The target was the UPF0235 protein GQ61_02030 from Candidatus Nucleicultrix amoebiphila.

Target sequence: MKTTKGYKLFIRLTPRSSKDKMGEIIMDREQSYIKIYVRALPEDNKANQALISFLSKTLKVPKSNIDIITGHTSRFKVLEIQGEIKNNLALFNR

Starting minibinder sequence: DEEAAERKIRSLIAIFIVLYLNGKKDEAEKAVRIARRIAEKNPGNETVRELFSRMLAIYEEAQQ

Folding the sequences together gives this model.
């Protein structure tokens, strides 16, 4: 594949929250993360599924376009999301 | 190093996109401010400058 059509999103997941929501930017060892809260219990599969569902709704992309590539069992996760950043914003502005 | 600065600003662009689409405009602006500092600390890094310029263009376009 000659082109990368995905981008990486660094998040810190907090399960057992009162609602699914986007939190604030945090810094850990010079890496920025976005805090994301989900209602789901901390069992890795349930919280991970809720995270993907939340982002799918927020970004208006299919769940199949969102992969957890690092941190399946950690609060600190790296996701890969298919799609160009410009295209997503262009859709938002229309 | 150069690659670290590039990775950090690409990460901030992704965070900015997600925040803006979630309606978190003030927090999205924080992502821009952090990216600006990275670009200012890496003035000879052409890739970092180009990424920051693209981030600003996206941000300005989104405000119209």

All structures and binding effects described here were predicted by computation, and none was measured.

## Design 1: Positions 17 and 20

I17→L + Y20→V, both in the binder's first helix, gave a predicted gain and became the running best. I17 had rested against target I85 and L89; leucine kept both and also reached F92. Y20 had only grazed F92, and valine made no lasting contact. Binder L51 now met F92 as well, and binder R10 hydrogen-bonded to its backbone. Better enclosure of this aromatic residue may explain the gain, though neither change was tested alone.

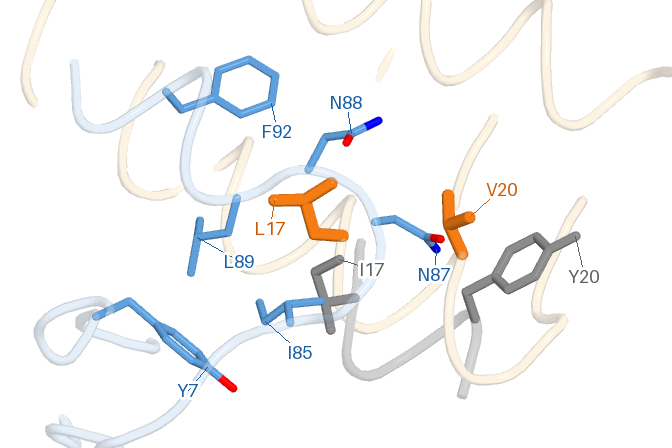
I17→L + Y20→V near target I85, L89 and F92, with old side chains in gray, new ones in orange and target residues in blue. Each close-up shows one of several predicted models, with close polar atoms joined by dashes; the text goes by what most predictions agree on, which may be fewer bonds.

## Design 2: Positions 15 and 58

I15→A + I58→L was predicted to be damaging and was dropped. In the first helix, I15 had spanned target I25, S32, Y33 and I34, whereas alanine's methyl group reached only I34. In the third helix, position 58 traded target N88 and F92 for L89. The binder shifted, and its I13 and R10 lost hold of F92. An underfilled site at position 15 was a plausible cause.

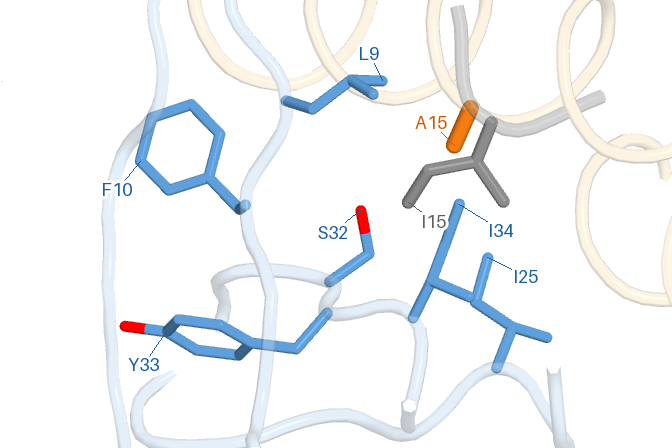
I15→A beside target I25, S32, Y33 and I34.

## Design 3: Positions 8 and 54

A predicted loss followed from K8→Q + R54→V, so the running best stood. Binder K8 had formed a salt bridge with target E30, which neutral glutamine could not replace. In the third helix, R54 had lain along target L91 and F92 and hydrogen-bonded to the L91 backbone; valine kept only F92. Each change removed a polar interaction, and either could have mattered.

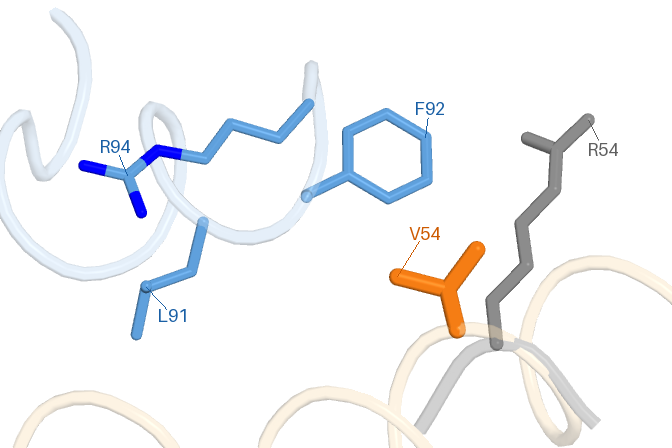
R54→V beside target L91, F92 and R94.

## Design 4: Positions 13, 27 and 31

I13→M + E27→Y + A31→L brought a large predicted loss and was discarded. The binder docked differently. In its second helix, E27 had contacted target E24 and hydrogen-bonded to the I25 backbone, with binder A31 just brushing I25. Now Y27 bonded to target K86 and L31 lay against target L89, while position 13 lost target F92. The bulkier second helix may no longer have fitted its original site.

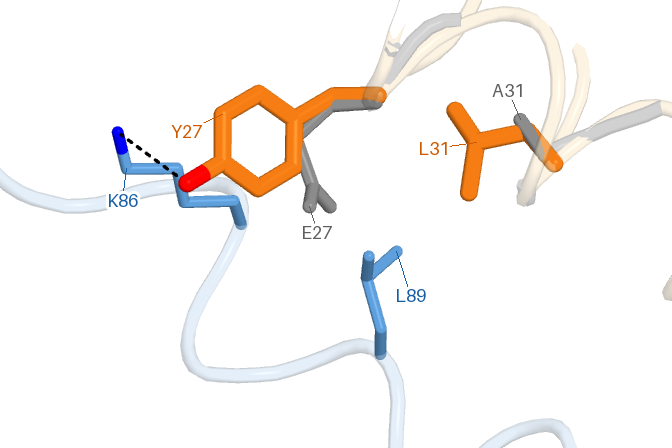
E27→Y + A31→L near target K86 and L89, with the old binder superimposed on the new pose.

## Design 5: Positions 11, 17 and 30

S11→H + L17→V + K30→L was predicted to be damaging and was not kept. Histidine stayed against target F10 but lacked serine's hydrogen bond to Q31. Valine, shorter than leucine, only skimmed L89 in the target's I85, L89 and F92 patch. Leucine at position 30 had no amino group to continue lysine's bond to the target I25 backbone. All three gave something up, so the blame could not be narrowed.

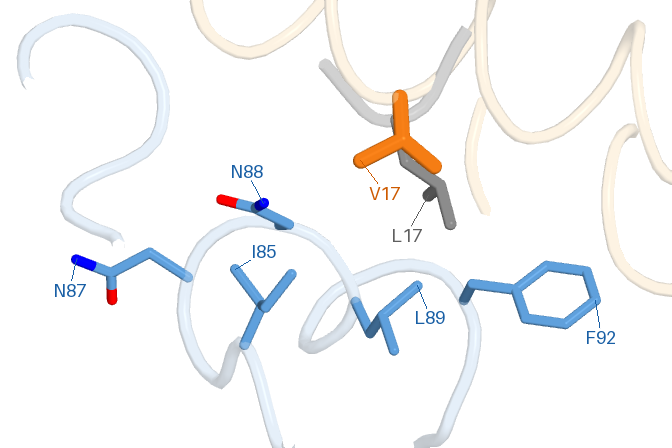
L17→V facing target I85, L89 and F92.

## Design 6: Positions 14 and 24

A14→N + K24→M was predicted to be advantageous, and both changes entered the running best. A14 had sat loosely by the target strand carrying Y7, K8 and L9. Asparagine pressed against Y7 and hydrogen-bonded to the target K8 backbone, a natural role for a short amide beside a strand. In the binder's loop, methionine settled against target M22, which lysine had hardly reached. These additions apparently outweighed lost contacts with target L89 and I85.

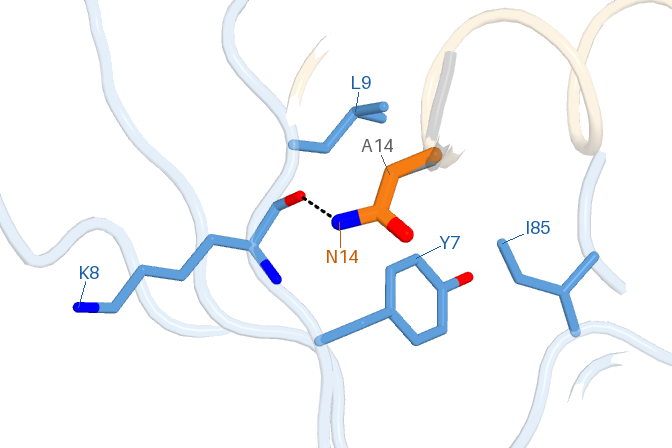
A14→N beside target Y7, K8 and L9.

## Design 7: Positions 10, 21 and 27

With R10→E + L21→K + E27→A came a large predicted loss, and the design was set aside. Position 10 had no persistent contact on either side of this comparison, and position 21 exchanged glancing contacts with target T58 and L59 for one with E84. Alanine, however, removed E27's hydrogen bond to the target I25 backbone. The binder shifted and its K30 also left I25, suggesting that the second helix had lost its anchor.

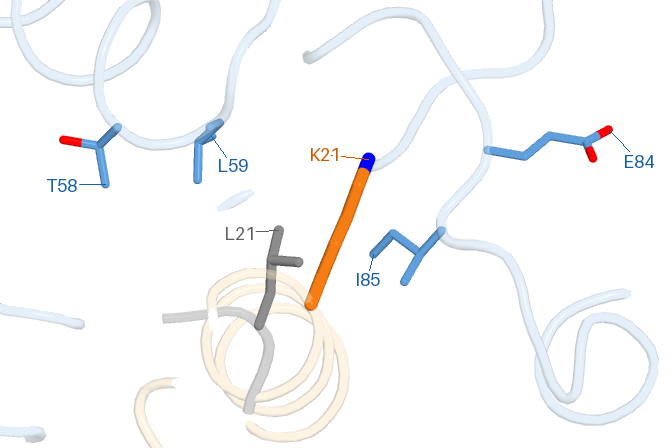
L21→K among target T58, L59, E84 and I85.

## Design 8: Positions 14 and 55

N14→L + M55→D was predicted to be severely damaging and went no further. Leucine contacted target Y7, L9 and I81 but could not keep the hydrogen bond to the target K8 backbone. M55 had lightly touched target F92, whereas aspartate found no stable partner. Binder K30 also lost its bond to target I25. The missing hydrogen bonds, or a new charge near a hydrophobic patch, may have cost more than the extra packing returned.

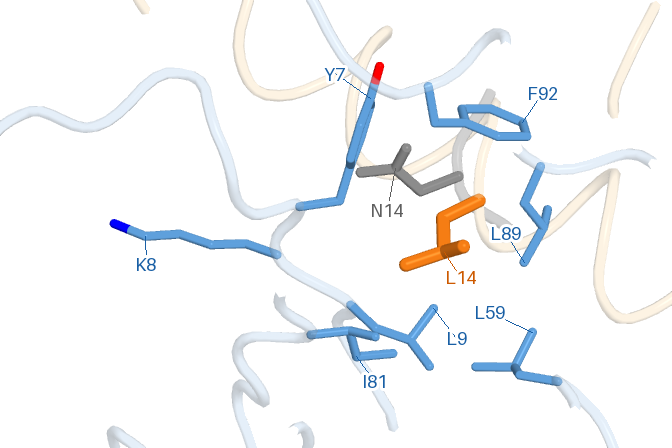
N14→L among target Y7, K8, L9 and I81.

## Design 9: Positions 54 and 58

R54→K + I58→V was predicted to be tolerated, with no clear difference, and the running best was retained. Lysine stayed against target F92 and added a hydrogen bond to the L91 backbone. The smaller valine also kept F92 but withdrew from target N88 and L91. The effects may have cancelled, or both may have been small.

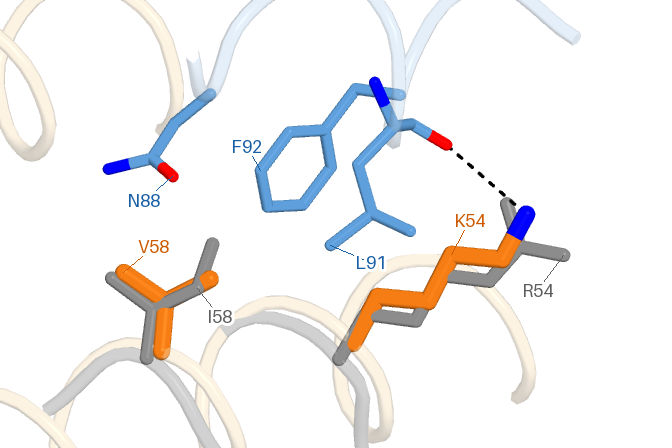
R54→K + I58→V beside target N88, L91 and F92.

## Design 10: Positions 19, 22 and 54

L19→V + N22→V + R54→K produced a predicted gain, and all three changes were carried forward. Position 19 gave up target I25 for faint contacts with M22 and I34, while position 22 remained at the fringe of target M22 and T58. Lysine again bonded to the target L91 backbone, despite the like charge of target R94 nearby. Binder L21 gained target K86, and binder M55 gained F92. The valines' own contacts did not explain the gain; a subtle repacking may have contributed.

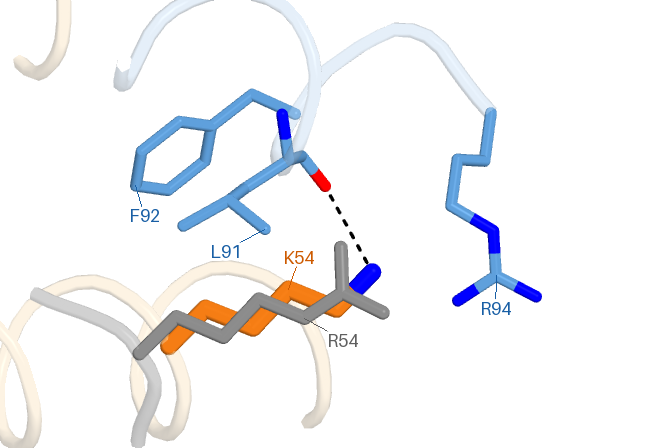
R54→K near target L91, F92 and R94.

## Design 11: Positions 14 and 27

N14→Q + E27→H led to a large predicted loss and was dropped. Glutamine kept the bond to the target K8 backbone and added contacts along that strand. Histidine bonded to the target G23 backbone instead of I25, and binder K30 lost its I25 bond too. The salt bridge with target E30 passed from binder K8 to R7. Loosening at I25 seemed the likelier cause, although the longer amide could also have strained the fit.

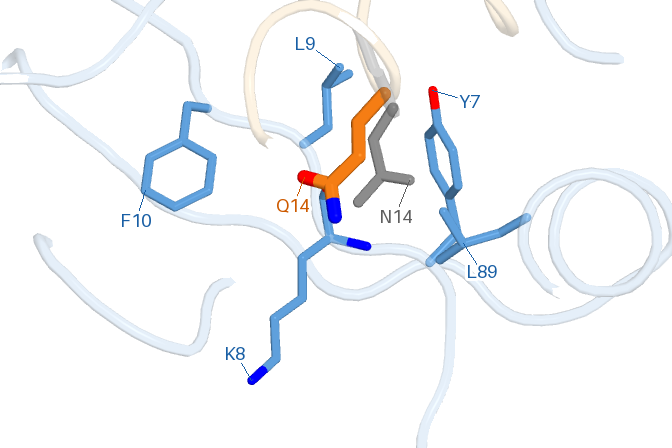
N14→Q along target Y7, K8, L9 and F10.

## Design 12: Positions 21 and 58

The prediction for L21→I + I58→V was essentially neutral, and neither change was adopted. Isoleucine met target I85 and K86 just as leucine had. Valine once more kept target F92 while releasing N88 and L91, which suggested that those outer contacts were dispensable.

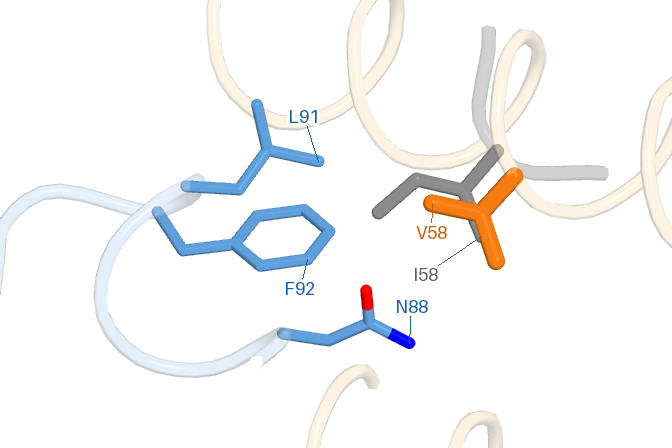
I58→V facing target N88, L91 and F92.

## Design 13: Positions 27 and 30

E27→Y + K30→R was predicted to be strongly damaging, leaving the running best in place. Both original side chains had hydrogen-bonded to the target I25 backbone. Tyrosine bonded instead to the backbone at target M22 and G23, and arginine made only fleeting contacts. The binder moved, pulling its S11 from target F10 and breaking its K8 salt bridge. The new hydrogen bonds apparently could not substitute for those that had positioned the helix.

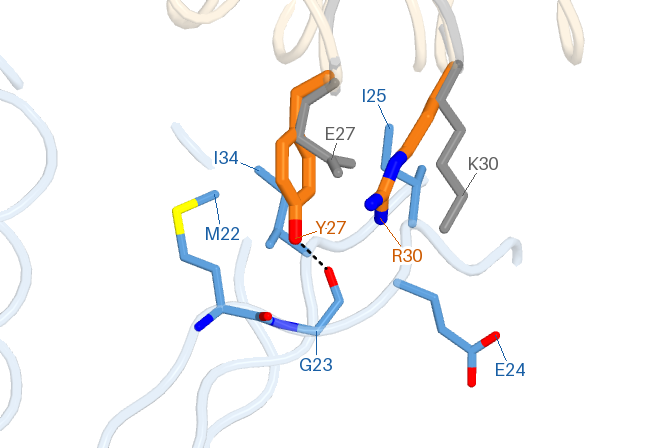
E27→Y + K30→R near target M22, G23, E24 and I25, with the old binder superimposed on the new pose.

## Design 14: Positions 10, 15 and 20

R10→S + I15→N + V20→Y gave a large predicted loss and was discarded. Serine lost the hydrogen bond that R10 made to the target F92 backbone in the running best, and position 20 stayed clear of the target. N15 hydrogen-bonded to target S32 but lost Y33, and binder N14 slipped off target Y7. An amide between the target's nonpolar I25 and I34 probably paid a price for shedding its water.

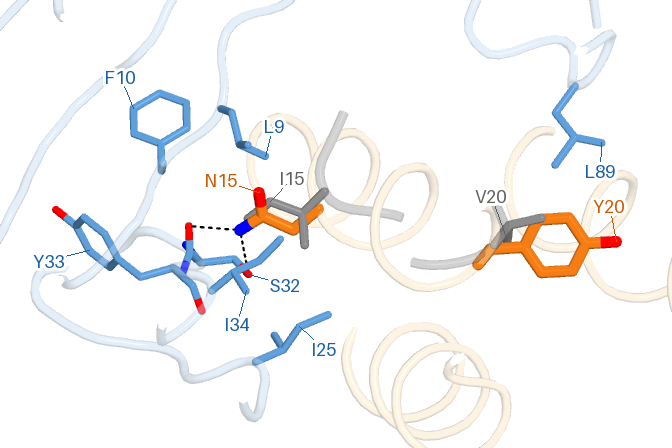
I15→N + V20→Y with target I25, S32, Y33, I34 and L89.

## Design 15: Positions 12 and 27

A predicted loss ruled out L12→T + E27→M. Threonine gained a hydrogen bond to target S32, which leucine had scarcely touched. Methionine preserved glutamate's packing against target E24 and I25 but not its bond to the I25 backbone, and binder M55 left target F92. This hinted that position 27 needed the carboxylate as well as the reach.

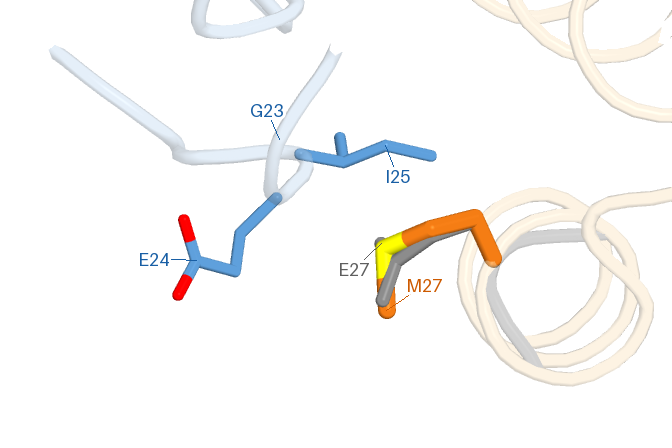
E27→M beside target G23, E24 and I25.

## Design 16: Positions 15 and 17

I15→V + L17→M was predicted to be damaging and was not retained. Valine still touched target I25, S32, Y33 and I34, though with less bulk, while methionine kept target L89 and F92 but lost I85. Along the same helix, binder K8 lost its salt bridge, S11 left target F10 and V18 left target L59. Even conservative hydrophobic changes seemed able to alter how this helix sat.

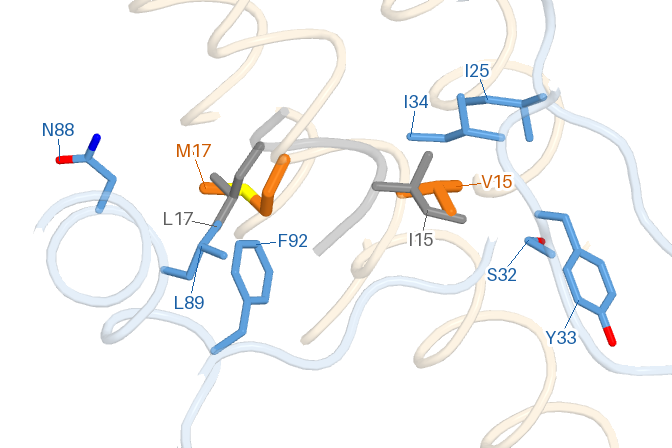
I15→V + L17→M with target I25, Y33, I34, L89 and F92.

## Design 17: Positions 15 and 27

I15→R + E27→Y resulted in a large predicted loss and was rejected. The binder could not be placed reliably, so there were no new contacts to interpret. Presumably a long, charged side chain was ill suited to the site I15 had filled between target I25 and I34, while tyrosine removed the carboxylate that had bonded to the I25 backbone.

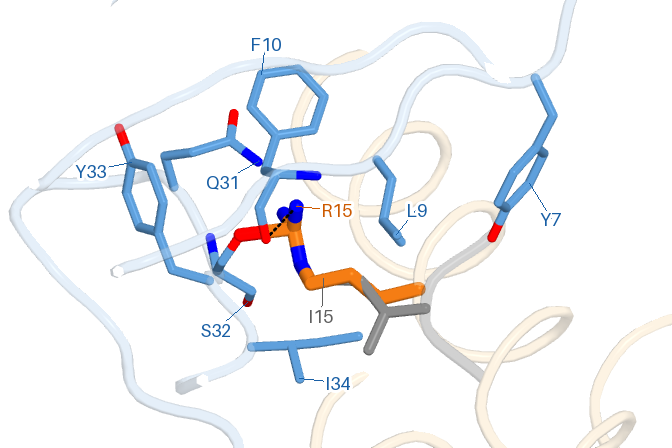
I15→R near target Q31, S32, Y33 and I34.

## What the predictions favored

Design 10 was the overall best, with a confidently modelled interface and a large predicted gain over the start. It carried A14→N + I17→L + L19→V + Y20→V + N22→V + K24→M + R54→K.

Final sequence: DEEAAERKIRSLINIFLVVVLVGMKDEAEKAVRIARRIAEKNPGNETVRELFSKMLAIYEEAQQ

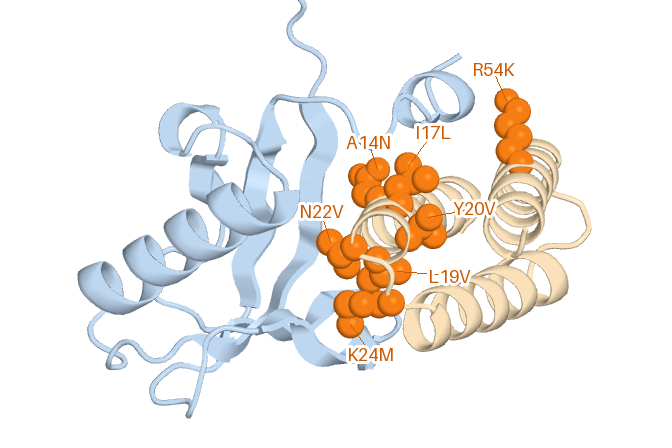
The final complex, with the target in pale blue, the binder in pale orange and side chains that differ from the start as orange spheres.

Because changes always came in groups, preferences at single positions remain inferences. In the binder's first helix, the predictions favored closely fitted hydrophobic side chains: isoleucine at 15 against target I25, Y33 and I34, and leucine at 17 against target I85, L89 and F92. Around them, they favored asparagine at 14 for the target K8 backbone, serine at 11 for target Q31 and lysine at 8 for target E30.

In the second helix, they favored glutamate at 27 and lysine at 30, both bonded to the target I25 backbone. Methionine at 24 covered target M22, while the third helix gathered around target F92, with lysine at 54 reaching the L91 backbone. Isoleucine at 21 and valine at 58 were tolerated.

Every design that replaced binder I15 or E27 showed a predicted loss, as did those that replaced N14, L17 or K30. The predictions argued against shrinking position 15 or making it polar, enlarging position 14, and trading the bonds to target I25 for new ones nearby.